The starting design is a 125-residue nanobody set against a DUF3870 domain-containing protein from Bacillota. It meets the target's strands and loops with all three of its complementarity-determining regions (CDRs) and part of its framework. Every complex described here is a computer model, and each binding outcome is a prediction drawn from such models rather than a measurement.

Target sequence: MKTLIVAGHARLPGGMAAKSLYETITITAEVDRKYGVIIEASCTLATEHARTYFSSLLKGYSLQDGLEEPLEEIRTRYLGKAGNALESALKDLYKQYQQVNS

Starting nanobody sequence: QVQLVESGGGVVQTGDSLMLSCTVSGHLSSDYLLGWFRQTPRKQREFVAAILSEGDTTIYGNSVKGRFTVSRDNAKNMVYLRMNSLKPEDTAVYFCAVRDFSYGRSLSRFVFTYWGQGTQVTVSS

Backbone model:
């Protein structure tokens, strides 16, 4: 198997309901194991258009090159409450990727 | 140094097919990602397609999946982008680019990406 699914998670502060309910955002990426290239990506944004658009920002980037370019894409292209959470989830995903390849 | 030269661009009609070529010269390892990007005057650069050197894994941008095919010829150091069912929205300058994985990633530096000069594709309605 030459690919892996890597996932990252972050919480949405404004989505905190009373008691124990949490809103989280999850990013998943199918990456090439050897080179870390993002082949497919998705996230738990509510609409299919948003998920498909988000995927288009990440495909083709290699995680071996770090996150500077993907994070900049999110910052400049996603103008919504979930933007900070998407960045945090992507950083969490990168941490998981680094652990798998260490 | 790696040099990339695109060719095959031109003016075509909606629905036509076109094949772009990228000639890769210079020292390129056996471990690379070779990709196609496109740029229009009104939009930021868009990822189009890529192929990994090992396993021939291909990756397609969402706007071109199912219409475009990336392939390579190792003997000639060439990569191709076959574009079918072209639409006016595909009008752009198309760039070939490579990421060579043979250079390990140091904590203090990133690995360089090499780019070609681009070839214009114009799709008339």
């Amino acid at each position: 198997m030459k690919t892996l699914i890597v996932a990252g998670h972050a919480r949405l502060p404004g989505g905190m309901a009373a008691k124990s309910l949490y809103e989280t955002i999850t990013i998943t990426a199918e990456v090439d194991r050897k080179y870390g290239v993002i082949i497919e990506a998705s996230c738990t944004l509510a609409t299919e258009h948003a998920r498909t658009y988000f995927s288009s920002l990440l495909k083709g980037y290699s995680l071996q090159d770090g996150l500077e370019e993907p994070l900049e894409e999110i910052r400049t292209r996603y103008l919504g409450k979930a933007g900070n959470a998407l960045e945090s989830a992507l950083k969490d995903l990168y941490k998981q990727y680094q652990q798998v390849n260490s | 140094q790696v040099q990339l030269v695109e060719s095959g661009g031109g003016v075509v009609q909606t629905g036509d097919s076109l094949m772009l070529s990228c000639t890769v010269s210079g020292h390129l390892s056996s471990d690379y990602l070779l990709g196609w990007f496109r740029q229009t005057p009104r939009k930021q650069r868009e990822f189009v397609a890529a192929i990994l050197s090992e396993g021939d894994t291909t990756i397609y941008g969402n706007s071109v999946k199912g219409r475009f095919t990336v392939s390579r010829d190792n003997a000639k150091n060439m990569v191709y982008l076959r574009m079918n069912s072209l639409k006016p929205e595909d009008t752009a300058v198309y760039f070939c680019a490579v990421r060579d994985f043979s250079y390990g990633r140091s904590l203090s530096r990133f690995v360089f990406t090499y780019w070609g000069q681009g070839t214009q594709v114009t799709v008339s309605s």

Residues are numbered sequentially along each chain, without an antibody numbering scheme, and mutations always refer to the binder. CDR1 and CDR2 cover target Asp32, Lys34, Tyr35, Val37 and Ile39, while CDR3 reaches target Tyr35, Ser62, Gln64 and Asp65. The framework lies against target Lys59 and Gly60, with further contacts to target Glu40, Thr52 and Arg77. Each variant is built on the running best, initially this design, and compared with it.

The first mutation is p.Leu52Ser in CDR2, where the leucine packs against target Asp32 and Tyr35. By the model, this variant is far less likely to bind, and no reliable pose emerges. Serine is small and polar, so it probably leaves bare the tyrosine surface that leucine covers.

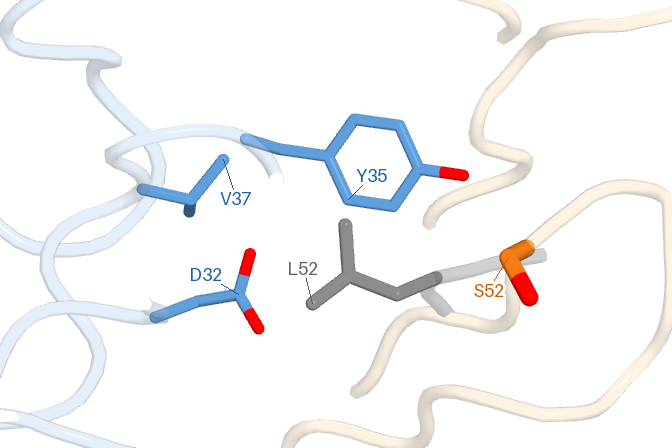
The site of p.Leu52Ser beside target Asp32, Tyr35 and Val37, with the old side chain gray, the new one orange and target residues blue. The close-ups each come from a single predicted structure, whose polar contacts are dashed; the description keeps to bonds found in a majority of the models.

Also in CDR2, p.Ile59Leu replaces an isoleucine resting on target Ile39 and Lys59. The model finds the result less likely to bind. Leucine keeps only the contact with target Ile39, and elsewhere binder Leu33 leaves target Val37 while binder Phe47 leaves target Lys59 and Gly60. The two side chains are isomers, so the position of the branch appears to matter.

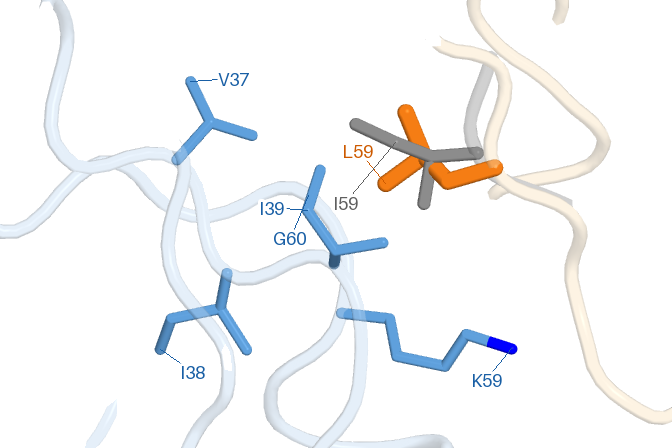
A close-up of p.Ile59Leu with target Val37, Ile39, Lys59 and Gly60.

One variant combines p.Asp31Asn, p.Leu52Val and p.Phe101Trp. Asp31 forms a salt bridge with target Lys34 and both packs against and hydrogen-bonds to target Tyr35. Leu52 touches target Asp32 and Tyr35, and Phe101 touches target Tyr35, Ser62 and Gln64. Predicted binding becomes far less likely, with no dependable placement. Lost charge, a shorter side chain and a larger ring could each disturb the region around that tyrosine.

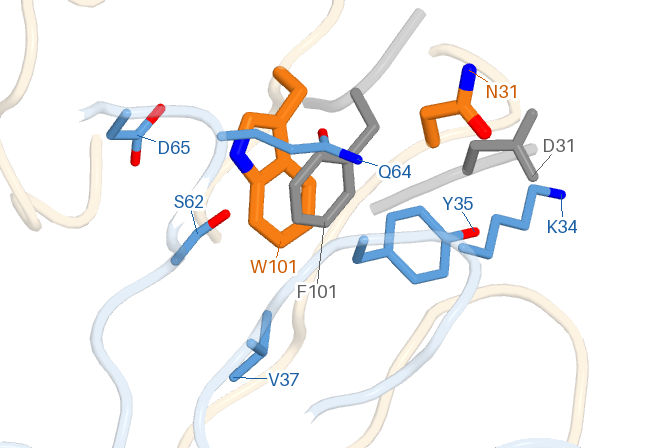
The sites of p.Phe101Trp and p.Asp31Asn near target Lys34, Tyr35, Ser62 and Gln64.

With p.Leu52Arg, the leucine lying on target Asp32 and Tyr35 gives way to a long, positive side chain. The variant is much less likely to bind, by the model, and its position is uncertain. Although arginine might pair with the aspartate, this site seems to prefer compact nonpolar packing.

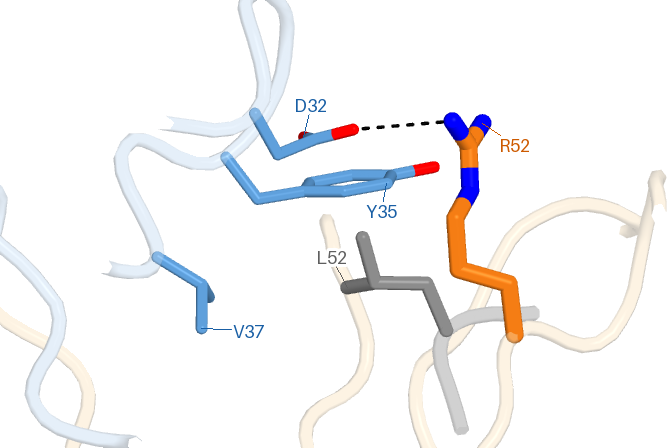
A view of p.Leu52Arg with target Asp32, Tyr35 and Val37.

Next come p.Asp31Leu, p.Ile59Pro and p.Val111Ala. Asp31 engages target Lys34 and Tyr35, Ile59 sits on target Ile39 and Lys59, and Val111 only grazes target Asp65. The model rates binding as far less likely and settles on no convincing pose. Leucine cannot make a salt bridge and proline may distort the binder's strand, but their effects cannot be separated.

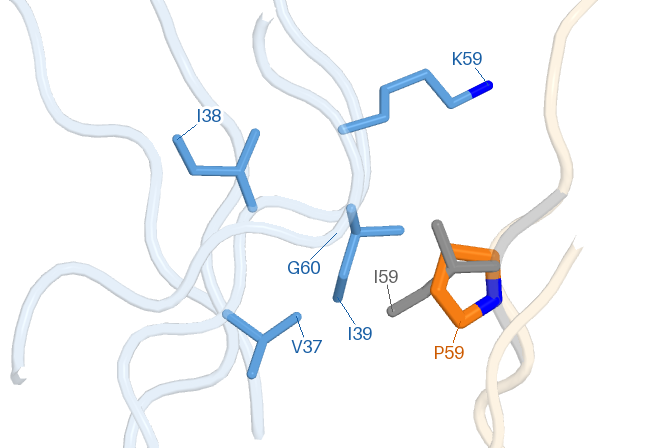
The p.Ile59Pro site, with the variant laid onto the earlier design's pose, near target Val37, Ile39 and Lys59.

The pair p.Leu52Ile and p.Phe112Tyr alters the leucine on target Asp32 and Tyr35 and a CDR3 phenylalanine with no stable target contact. This variant is more likely to bind, by the model, and becomes the running best with both mutations. Ile52 keeps leucine's partners and adds target Val37, while the hydroxyl of Tyr112 allows a hydrogen bond to the backbone of target Gly60. The backbones of binder Phe110 and Val111 also bond to target Glu69. Either mutation, or both, could explain the gain.

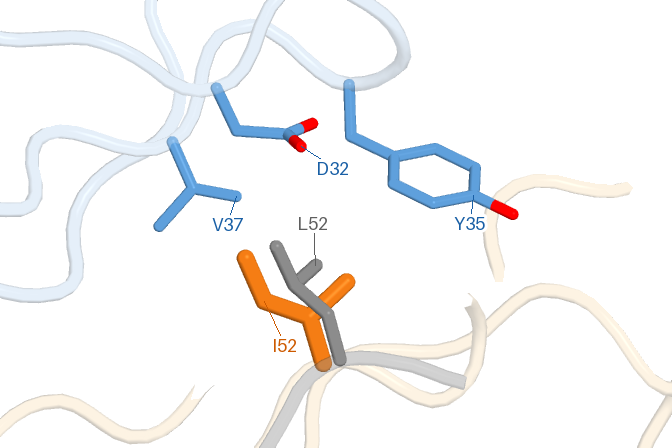
A close-up of p.Leu52Ile against target Asp32, Tyr35 and Val37.

In this design, CDR3 Val111 packs on target Tyr61 and Asp65 and bonds through its backbone to target Glu69. The mutation p.Val111Arg makes binding more likely in the model and is carried forward. Arginine retains the contacts with target Tyr61 and Glu69 and adds a hydrogen bond to the backbone of target Leu57. Its long stem probably preserves packing while its tip reaches a carbonyl, and its charge may suit the acidic surroundings.

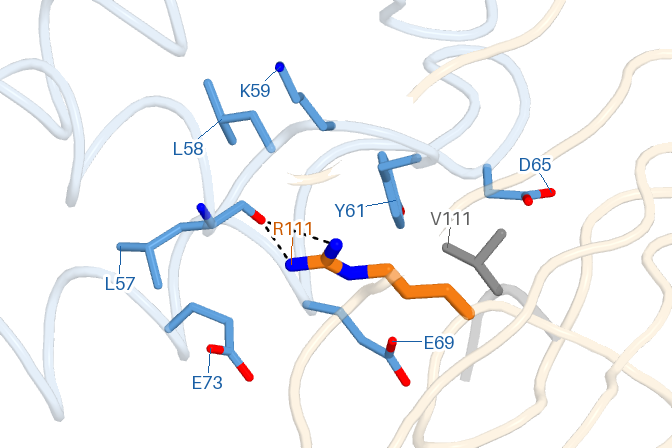
The p.Val111Arg site among target Leu57, Tyr61, Asp65 and Glu69.

The mutations p.Asp31Trp, p.Arg105Lys and p.Tyr112Leu arrive together. Asp31 holds target Lys34 and Tyr35, Arg105 lies on target Asp65 and bonds to its backbone, and Tyr112 bonds to target Gly60. The predicted likelihood of binding falls sharply. Trp31 packs on the same partners without the salt bridge or hydrogen bond, Lys105 touches target Gln64 instead, and Leu112 has no lasting contact. The combined loss of polar interactions is a plausible cause.

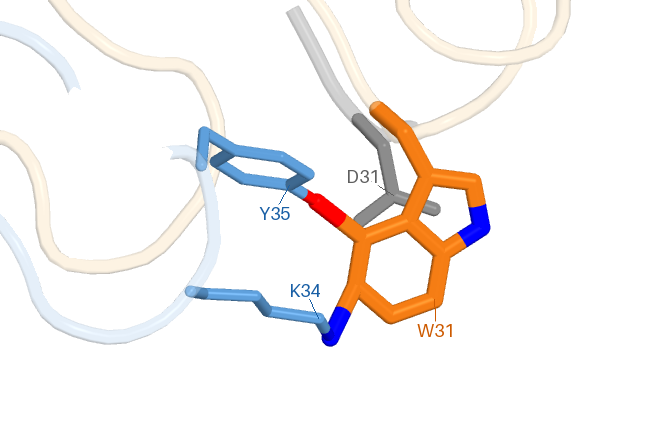
A view of p.Asp31Trp beside target Lys34 and Tyr35.

None of the residues replaced by p.Ser30Asp, p.Gly104Pro and p.Thr113Asp touches the target consistently. The model judges this variant more likely to bind, so all three join the running best. Asp30 just brushes target Tyr35, and the other two stay out of steady contact. However, binder Arg105 gains salt bridges to target Asp65 and Glu69, and binder Arg111 trades the backbone of target Leu57 for that of target Gly60. Proline may steady CDR3, though the mutated residues' own contacts do not explain the result.

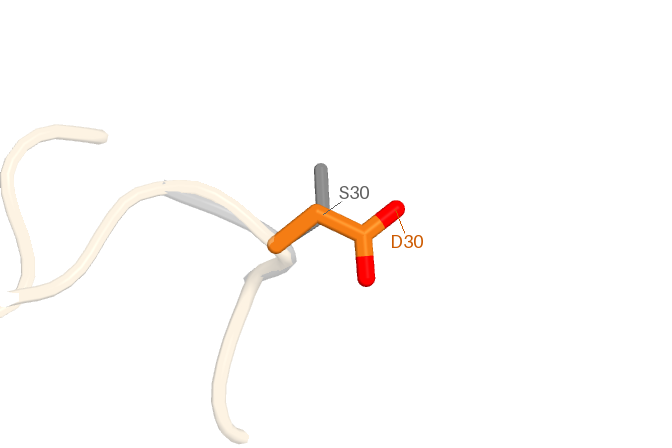
The p.Ser30Asp site, with no target residue close enough to be drawn.

Within CDR1, p.Asp30Pro and p.Leu33Ala replace the aspartate that skims target Tyr35 and the leucine that packs on target Val37. Binding is less likely, according to the model. Pro30 still skims the tyrosine, but Ala33 loses the valine, and binder Arg105 loses its salt bridge to target Asp65. Alanine is probably too short, though proline may also affect the loop.

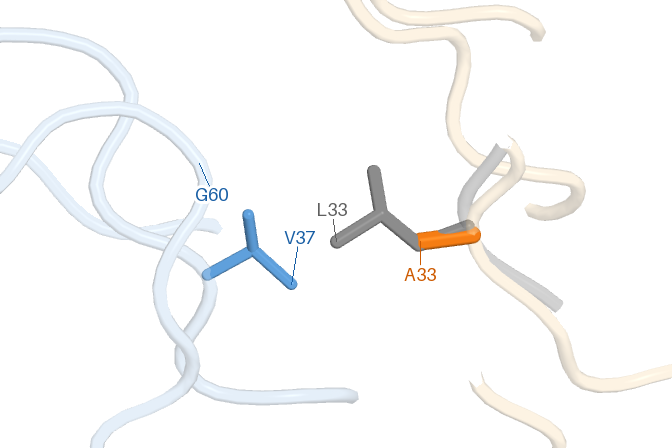
A close-up of p.Leu33Ala with target Val37 and Gly60.

Another variant carries p.Ile59Trp, p.Phe101Ile and p.Arg105Asn. Ile59 rests on target Ile39 and Lys59, Phe101 now covers target Tyr35, Val37 and Ser62, and Arg105 pairs with target Asp65 and Glu69. The model makes this one far less likely to bind and cannot place it with confidence. Added bulk at 59, the missing ring at 101 and the missing charge at 105 are all possible causes.

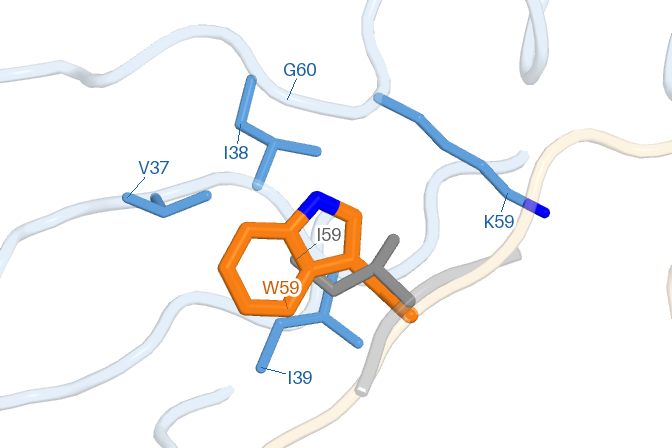
The p.Ile59Trp site near target Val37, Ile39, Lys59 and Gly60.

Now consider p.Ile52Tyr, p.Arg105Ser and p.Arg111Val. Ile52 packs on target Asp32, Tyr35 and Val37, and Arg105 bridges to target Asp65 and Glu69. Arg111 lies on target Tyr61 and bonds to target Lys59, Gly60 and Glu69. By the model, the variant is much less likely to bind. Tyr52 hydrogen-bonds to target Asp32 and reaches target Met1, but binder Asp31 loses its salt bridge. Ser105 bonds to the backbone of target Gln64, and Val111 keeps only target Tyr61. The new contacts apparently cannot replace the arginines' charge and reach.

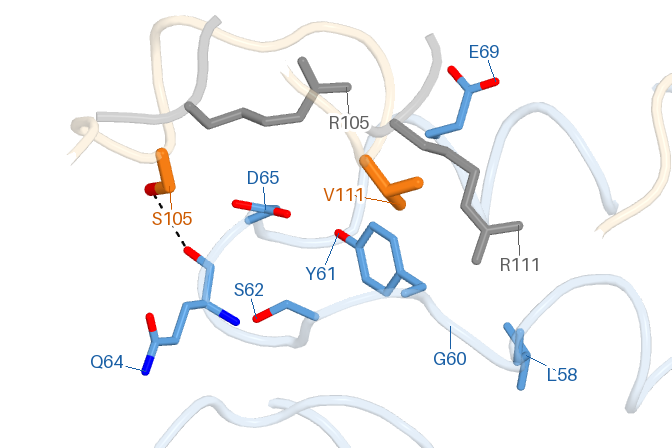
The sites of p.Arg111Val and p.Arg105Ser near target Gly60, Tyr61, Gln64, Asp65 and Glu69.

The mutations p.Asp31Gln and p.Phe101Arg affect two neighbors of target Tyr35: the aspartate also pairs with target Lys34, and the phenylalanine also touches target Val37 and Ser62. Modelled binding is far less likely. The binder shifts, Gln31 touches the lysine without a salt bridge, and Arg101 retains only the tyrosine. Losing both a charge pair and a broad nonpolar face probably loosens the fit.

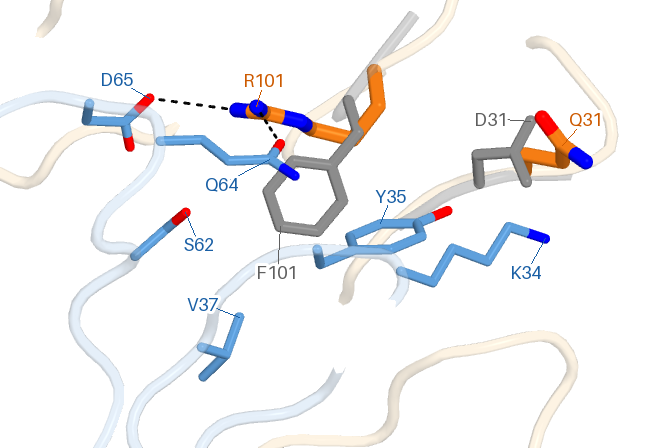
A view of p.Phe101Arg and p.Asp31Gln with target Lys34, Tyr35, Val37 and Ser62.

In the combination p.Ile52Ser, p.Pro104Gly and p.Tyr112Phe, the isoleucine covers target Asp32, Tyr35 and Val37, the proline has no regular partner, and the tyrosine bonds to target Gly60. The model considers it far less likely to bind. Ser52 touches only target Tyr35, while Gly104 and Phe112 make no sustained contact. This fits the earlier serine result, although the lost hydroxyl and a more flexible loop may contribute.

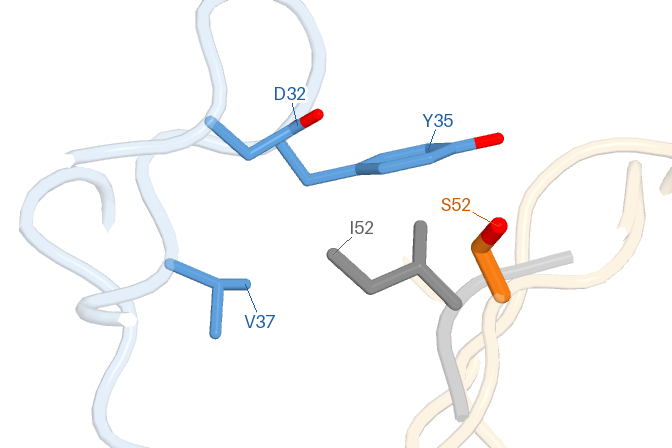
A close-up of p.Ile52Ser with target Asp32, Tyr35 and Val37.

A related variant keeps Pro104 and combines p.Ile52Ser and p.Tyr112Phe, whose original contacts are as just described, with p.Tyr103Phe, at a residue without a steady partner. Again binding is predicted to be far less likely. Ser52 scarcely meets target Tyr35, and neither new phenylalanine engages the target. Retaining the proline gives no rescue, so suspicion falls on the two shared mutations.

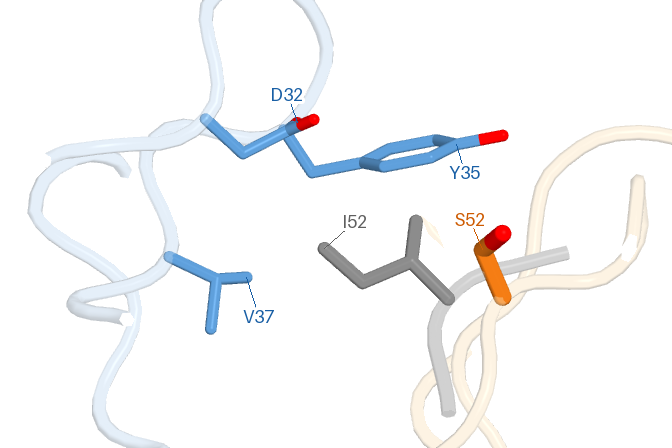
The p.Ile52Ser site in this variant, beside target Asp32, Tyr35 and Val37.

With p.Leu33Trp and p.Ile59Met, the changes fall on the leucine against target Val37 and the isoleucine against target Ile39 and Lys59. The model sees a much lower likelihood of binding. Trp33 keeps the valine, and Met59 extends its contacts to target Val37 and Gly60, yet binder Ile52 loses that valine. The new side chains may crowd a shared patch, so touching more residues need not mean fitting better.

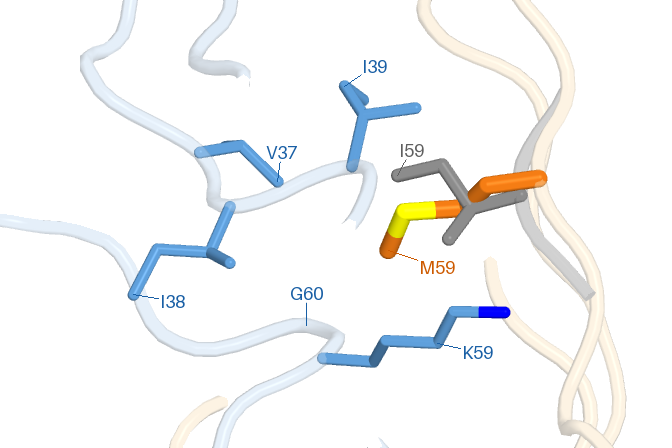
A view of p.Ile59Met with target Val37, Ile39, Lys59 and Gly60.

The same residues, on target Val37 and on target Ile39 and Lys59 respectively, change in p.Leu33Tyr and p.Ile59Leu. This pairing is far less likely to bind, by the model. Tyr33 stays on the valine, Leu59 again misses target Lys59, and binder Arg111 loses its bonds to target Lys59 and Gly60. Leucine alone was already unfavorable at 59, and the ring at 33 may add strain.

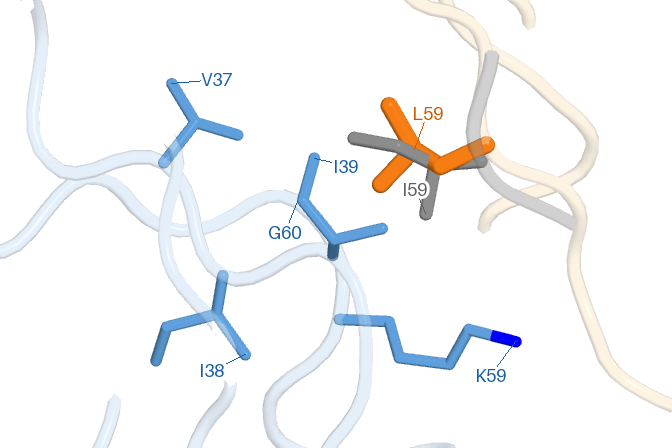
The p.Ile59Leu site in this variant, near target Val37, Ile39, Lys59 and Gly60.

The mutations p.Asp30Ile, p.Ile59Asp and p.Phe101Leu replace a glancing contact with target Tyr35, the packing on target Ile39 and Lys59, and the ring over target Tyr35, Val37 and Ser62. The model puts binding as far less likely and yields no trustworthy pose. An aspartate near target Ile39 and Glu40 could be costly despite the nearby lysine, but the other mutations may share responsibility.

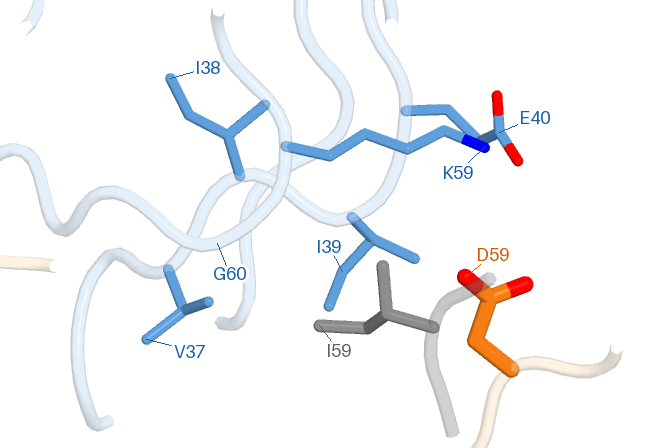
A close-up of p.Ile59Asp with target Ile39, Glu40 and Lys59.

The best design overall carries p.Ser30Asp, p.Leu52Ile, p.Gly104Pro, p.Val111Arg, p.Phe112Tyr and p.Thr113Asp. By the model, it is far more likely to bind than the start, and its interface is predicted with confidence.

Final nanobody sequence: QVQLVESGGGVVQTGDSLMLSCTVSGHLSDDYLLGWFRQTPRKQREFVAAIISEGDTTIYGNSVKGRFTVSRDNAKNMVYLRMNSLKPEDTAVYFCAVRDFSYPRSLSRFRYDYWGQGTQVTVSS

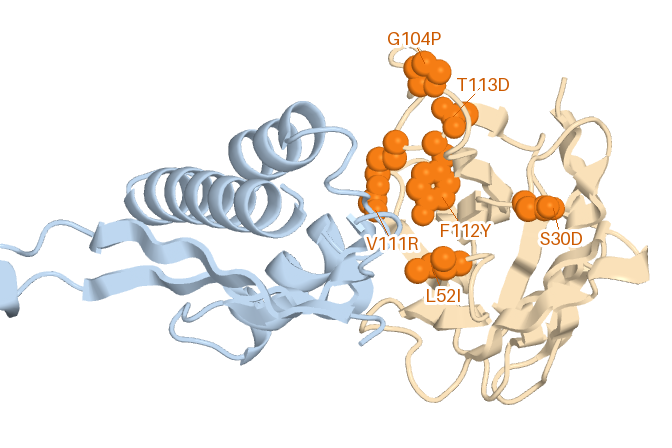
The whole final complex, with the target pale blue, the binder pale orange and side chains that differ from the start as orange spheres.

Around target Tyr35, Val37 and Ile39, the predictions favor closely fitted nonpolar side chains: binder Leu33, Ile52, Ile59 and Phe101. Beside them, binder Asp31 and Glu54 offer negative charge to target Lys34. Near target Asp65 and Glu69, they favor arginines, with binder Arg99 and Arg105 making salt bridges and binder Arg111 joining Tyr112 in bonding to the backbone around target Gly60. Binder Phe47 and other framework residues complete the surface but remain untested.

The predictions argue against serine or arginine at binder position 52, and against even leucine at 59. They also discourage shrinking or enlarging Leu33, replacing Phe101, or removing the charge of Asp31, the arginines at 105 and 111 or the hydroxyl of Tyr112, though that evidence comes mostly from combined mutations.